Scientist: A tyrosine stands out on the helical face of this target, a bacterial DUF3368 domain-containing protein. The target sequence is: MSPRLFALDQGFPQPIVQSLSEYLEDEVALRPIAAIDPRLTENMDDWQILLALHHHAEPWDGLITTDSGMLALPRELAVVLQTKLSLVVVLESGHDPVKATGILLAQISGICKRNVPNRGQIWALRTVEKRPEDPWDQLHALAERRGVERAELWEDARLSAEQLAHDPLA

The starting 80-residue minibinder is: MTKEELKLAFEMLGYKVETMEESILNEDDPEGKKEKLKDLDEKASDFLEYIKIKFRSVFLGEDGEEELEELRRRRRRRRR

Colleague: All structures and binding changes here are computed, not measured. Each trial edits the binder and is compared with the parent, the best design so far.

Scientist: What about Tyr15 to Glu with Phe47 to Leu? Tyr15, in helix 1, packs against target Val98, Lys99 and Gly102; Phe47, in helix 2, against target Leu20, Tyr23 and Leu105.

Colleague: Predicted affinity is lower, and no reliable pose emerges. Losing aromatic rings probably leaves these largely nonpolar patches poorly covered.

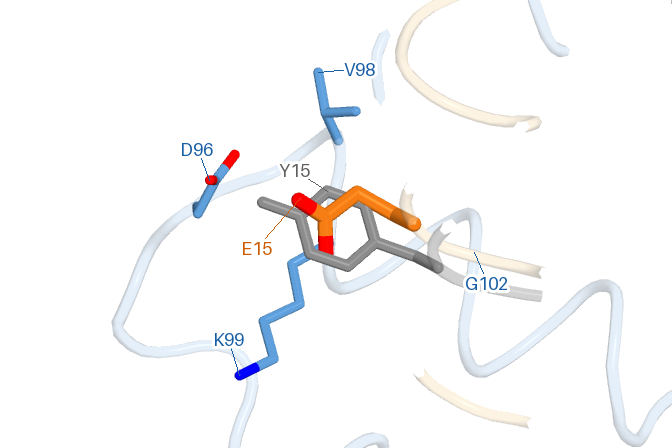
Tyr15 to Glu beside target Val98, Lys99 and Gly102, with the old side chain gray, the new orange and the target blue. Here and below, any dashes link polar atoms that lie close in one sampled model; some don't hold up in repeat predictions, and the text doesn't count them.

Scientist: And Tyr50 to Phe with Lys54 to Leu, in helix 2? Tyr50 hydrogen-bonds to the target's Ser19 backbone and touches its Tyr23; Lys54 salt-bridges target Glu22.

Colleague: The variant is predicted to bind worse, with uncertain placement. Leucine cannot form that salt bridge, a possible cause.

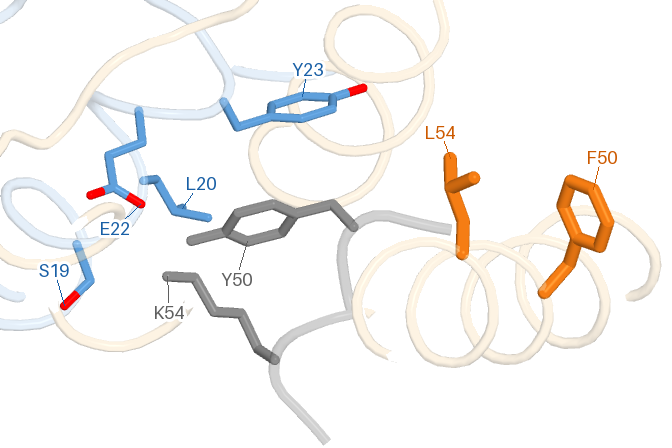
Tyr50 to Phe and Lys54 to Leu near target Ser19, Glu22 and Tyr23.

Scientist: Suppose we pair Tyr50 to Ile with Glu5 to Val? Glu5, in helix 1, rests on target Ile16.

Colleague: That is predicted to be damaging, and the pose is unresolved. Branched isoleucine may suit target Tyr23 less than a flat ring does.

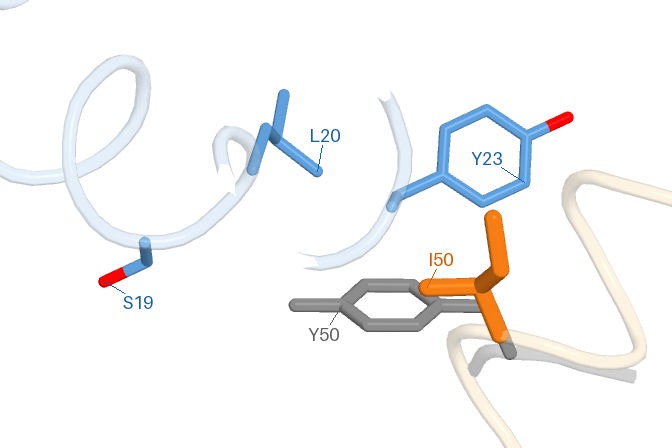
Tyr50 to Ile near target Ser19, Leu20 and Tyr23.

Scientist: How about Thr19 to Lys and Arg76 to Tyr? Thr19, in helix 1, touches target Ala106, Gln107 and Thr127; Arg76, in helix 3, salt-bridges target Glu25 and Asp26.

Colleague: Predicted affinity is lower, with no dependable pose. Lysine may be too long there, and tyrosine gives up a charge that complements the acidic patch.

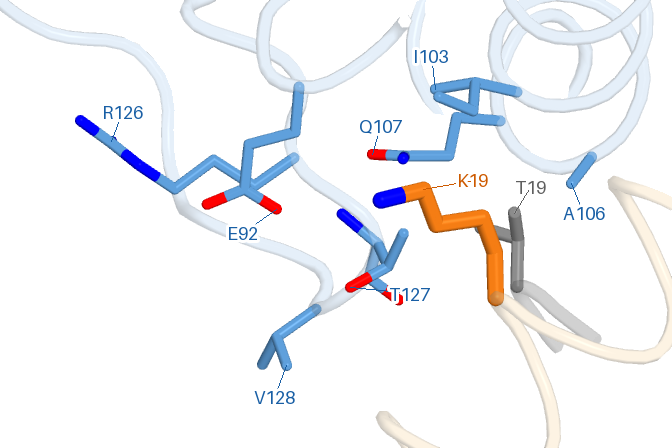
Thr19 to Lys near target Ala106, Gln107 and Thr127.

Scientist: Take Lys16 to Asn with Arg72 to Tyr. Lys16, in helix 1, lies against target Gly102, Leu105 and Ala106. Arg72, in helix 3, bonds to the target's Glu22 backbone and Glu25 side chain.

Colleague: This is predicted to bind worse, and its position is unclear. Short, polar asparagine may cover the nonpolar patch badly, while tyrosine forfeits a salt bridge.

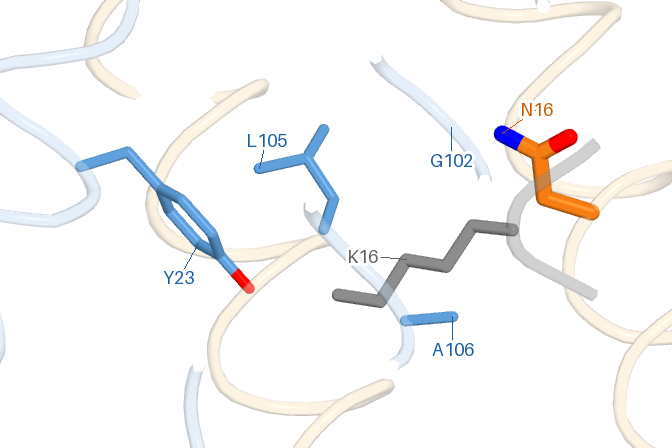
Lys16 to Asn near target Gly102, Leu105 and Ala106.

Scientist: And Leu8 to Met with Ser23 to Asp, in helix 1? Leu8 only grazes target Val98, and Ser23 target Thr127 and Glu129.

Colleague: Predicted affinity is higher, so this becomes the parent. Met8 packs against target Pro13, Ile16 and Val98, while Asp23 merely brushes target Thr127 and Val128. Methionine's reach plausibly helps, though neither edit is isolated.

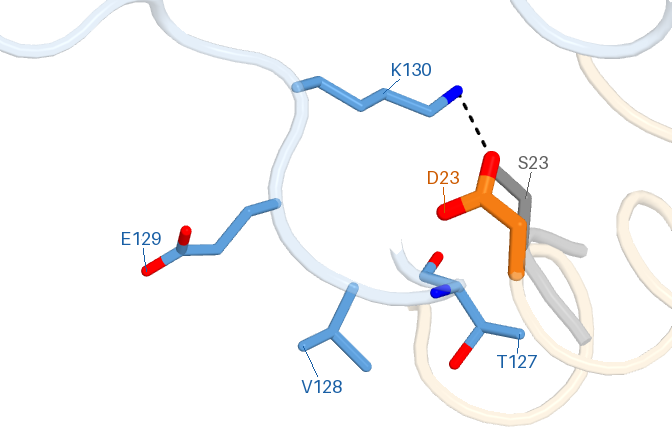
Ser23 to Asp beside target Thr127, Val128 and Glu129.

Scientist: What of Thr19 to Val and Lys36 to Asp? Thr19 now touches target Ile103, Ala106 and Thr127; Lys36, in helix 2, has no consistent partner.

Colleague: The pair is predicted to be damaging, leaving no trustworthy pose. The contacts don't explain it, though Asp36 might repel target Glu129, which Lys36 pairs with in the starting design.

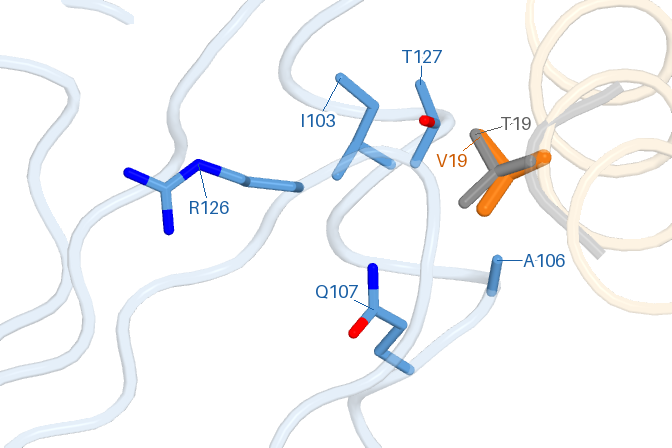
Thr19 to Val near target Ile103, Ala106 and Thr127.

Scientist: Consider Lys16 to Met, Glu22 to Asp and Tyr50 to Phe. Lys16 lies on target Gly102, Leu105 and Ala106, and binder Glu22 on target Thr127. Tyr50 touches target Tyr23 and hydrogen-bonds to target Ser19 and Glu22.

Colleague: This is predicted to bind far better and becomes the parent. Met16 keeps lysine's partners, Asp22 just brushes target Thr127, and Phe50 packs against target Ser19, Glu22 and Tyr23. Methionine may spare the cost of burying a charge, but the credit is shared. Phe50's earlier setback may reflect the accompanying Lys54 edit.

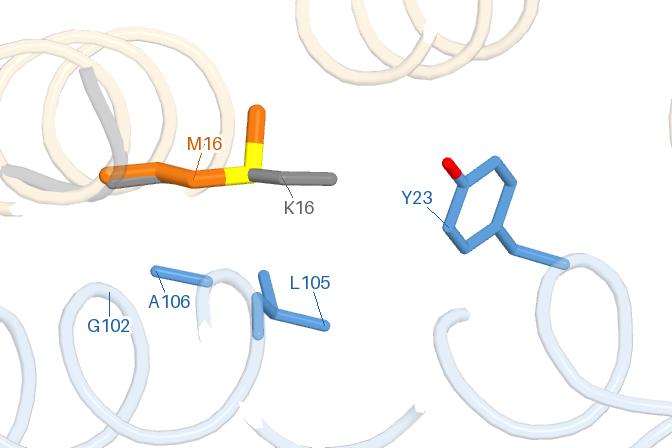
Lys16 to Met near target Gly102, Leu105 and Ala106.

Scientist: What about Met16 to Leu, Phe47 to Tyr and Phe50 to Tyr? Met16 and Phe50 sit as you describe, and Phe47 touches target Leu20, Tyr23 and Leu105.

Colleague: Predicted affinity is lower. Leu16 loses target Gly102, and Tyr47 loses target Leu20. Both tyrosines make hydrogen bonds, but these apparently don't repay the lost packing.

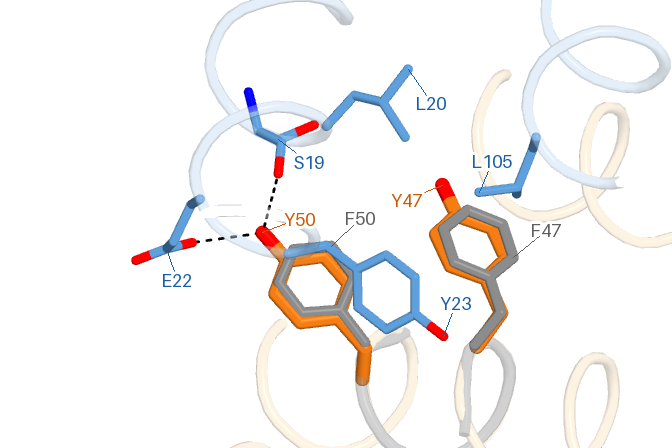
Phe47 to Tyr and Phe50 to Tyr near target Ser19, Leu20, Glu22 and Tyr23.

Scientist: And Met12 to Phe, Asn26 to Asp and Phe47 to Met? In helix 1, Met12 touches target Pro13, Ile16 and Thr101, and Asn26 target Val128. Phe47 sits as before.

Colleague: The variant is predicted to bind much worse, without a credible pose. A rigid ring may crowd position 12, and methionine may fill position 47 poorly.

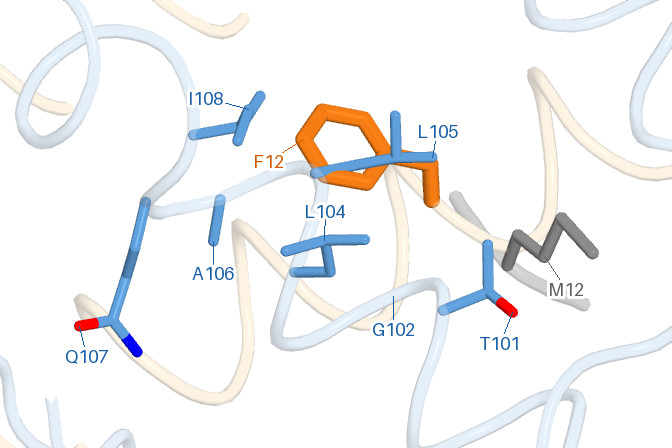
Met12 to Phe near target Thr101, Gly102 and Leu105.

Scientist: Suppose we combine Glu5 to Ala with Arg72 to Met? Glu5 touches target Pro15 and Ile16; Arg72 salt-bridges target Glu25 and touches target Asp26.

Colleague: That is predicted to be very damaging. Ala5 scarcely reaches target Ile16, Met72 has no lasting contact, and binder Arg75 loses target Tyr23 and Glu27. Helix 3's hold probably loosens.

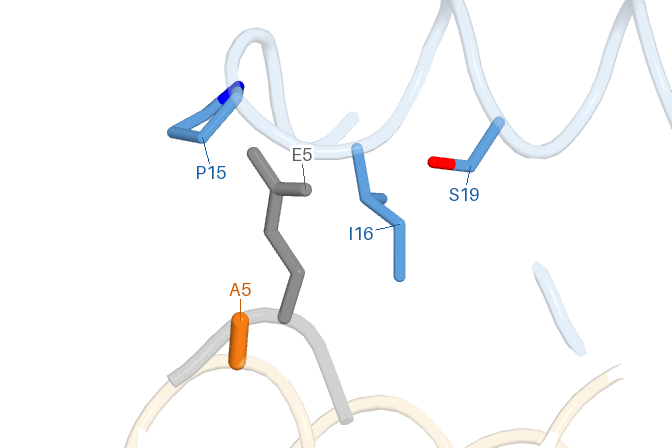
Glu5 to Ala near target Pro15, Ile16 and Ser19.

Scientist: How about Met16 to Thr, Thr19 to Trp and Arg75 to Asn? Met16 covers its usual patch, and Thr19 touches target Ala106 and Thr127. Arg75, in helix 3, packs against target Tyr23, bonds to its backbone and salt-bridges target Glu27.

Colleague: Predicted affinity is far lower. The binder shifts, Thr16 and Trp19 find no stable partners, and Asn75 bonds to the target's Gly11 backbone instead. Tryptophan's bulk may displace helix 1.

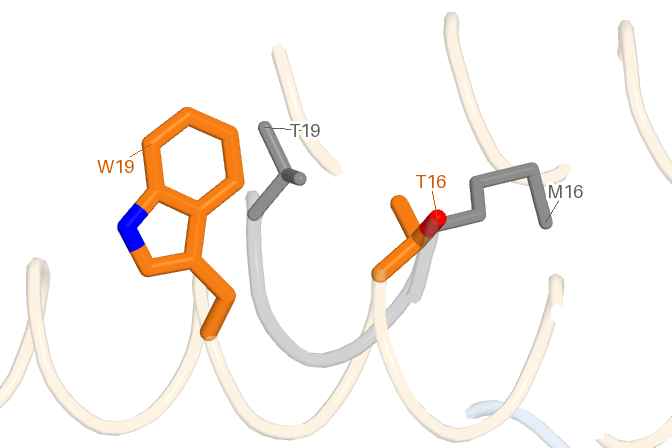
Thr19 to Trp and Met16 to Thr, with the parent laid onto the new pose and no target residue close enough to draw.

Scientist: And Thr19 to Ala with Asn26 to His? Thr19 touches target Ala106 and Thr127, and Asn26 target Val128.

Colleague: The pair is predicted to be advantageous and is carried forward. Ala19 keeps target Thr127, and His26 keeps target Val128. Binder Asp22 gains a hydrogen bond to target Thr127, and Met8 regains target Pro13 and Ile16. A smaller residue 19 may let the helix settle, though histidine could contribute.

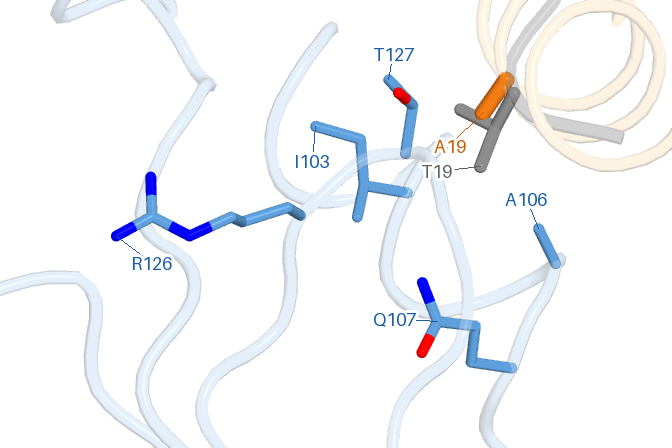
Thr19 to Ala near target Ile103, Ala106 and Thr127.

Scientist: What of Met20 to Leu and Leu68 to Tyr? Met20, in helix 1, rests on target Ala106; Leu68, in helix 3, grazes target Glu22.

Colleague: This is predicted to bind far worse. Leu20 keeps target Ala106, Tyr68 finds no regular partner, and binder Met1, Asp23 and Asp46 lose packing. The contacts don't explain so large a drop.

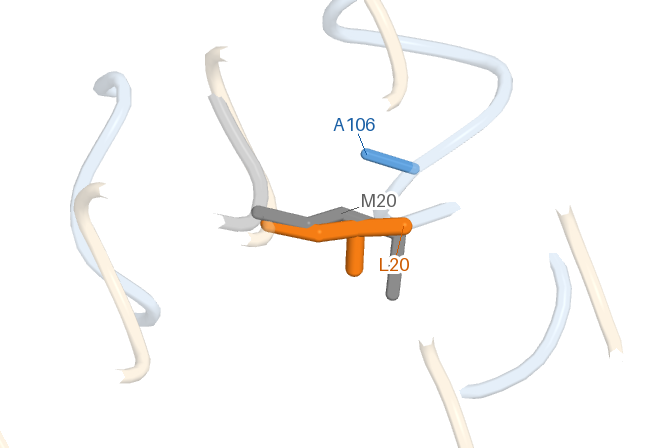
Met20 to Leu beside target Ala106.

Scientist: And Glu5 to Ala with Arg75 to Lys? Glu5 touches target Pro15, and Arg75 holds target Tyr23 and Glu27.

Colleague: Predicted affinity is much lower. Ala5 only skims target Pro15 and Ser19. Lys75 keeps target Tyr23 but loses the salt bridge, perhaps lacking arginine's reach. Ala5 features in an earlier large drop too, so either edit could be responsible.

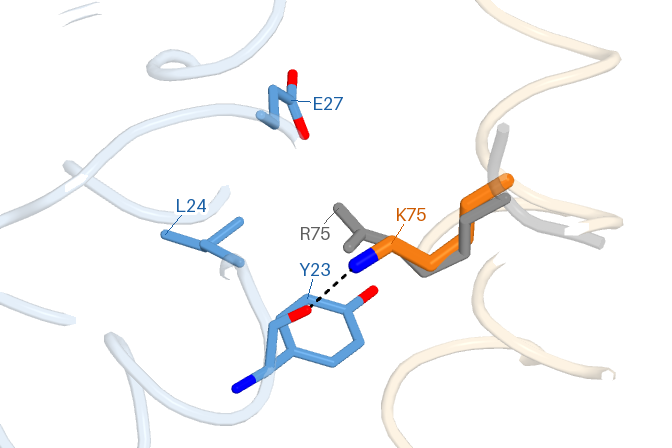
Arg75 to Lys near target Tyr23, Leu24 and Glu27.

Scientist: Which design is best overall?

Colleague: The one carrying Met8, Met16, Ala19, Asp22, Asp23, His26 and Phe50, predicted to bind far better than the start, with a confidently modelled interface: MTKEELKMAFEMLGYMVEAMEDDILHEDDPEGKKEKLKDLDEKASDFLEFIKIKFRSVFLGEDGEEELEELRRRRRRRRR

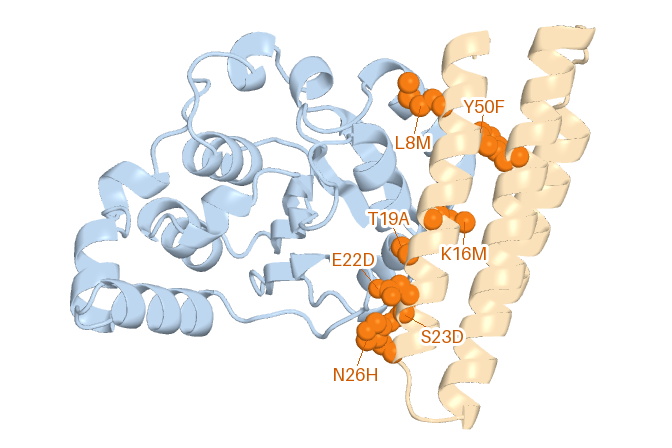
The final complex, target pale blue and binder pale orange, with changed side chains as orange spheres.

Scientist: So what does this target want?

Colleague: With edits always combined, individual preferences are inferences. The predictions favor flexible, nonpolar methionines at binder positions 8, 12, 16 and 20, against target Ile16, Val98, Leu105 and Ala106. They favor tyrosine at 15, a small residue at 19, and phenylalanines at 47 and 50 around target Tyr23. Binder Lys54, Arg72, Arg75 and Arg76 complement the target's acidic stretch from Glu22 to Glu27. They disfavor removing those charges, trimming Glu5, adding bulk at 12 or 19, and trading close packing for hydrogen bonds.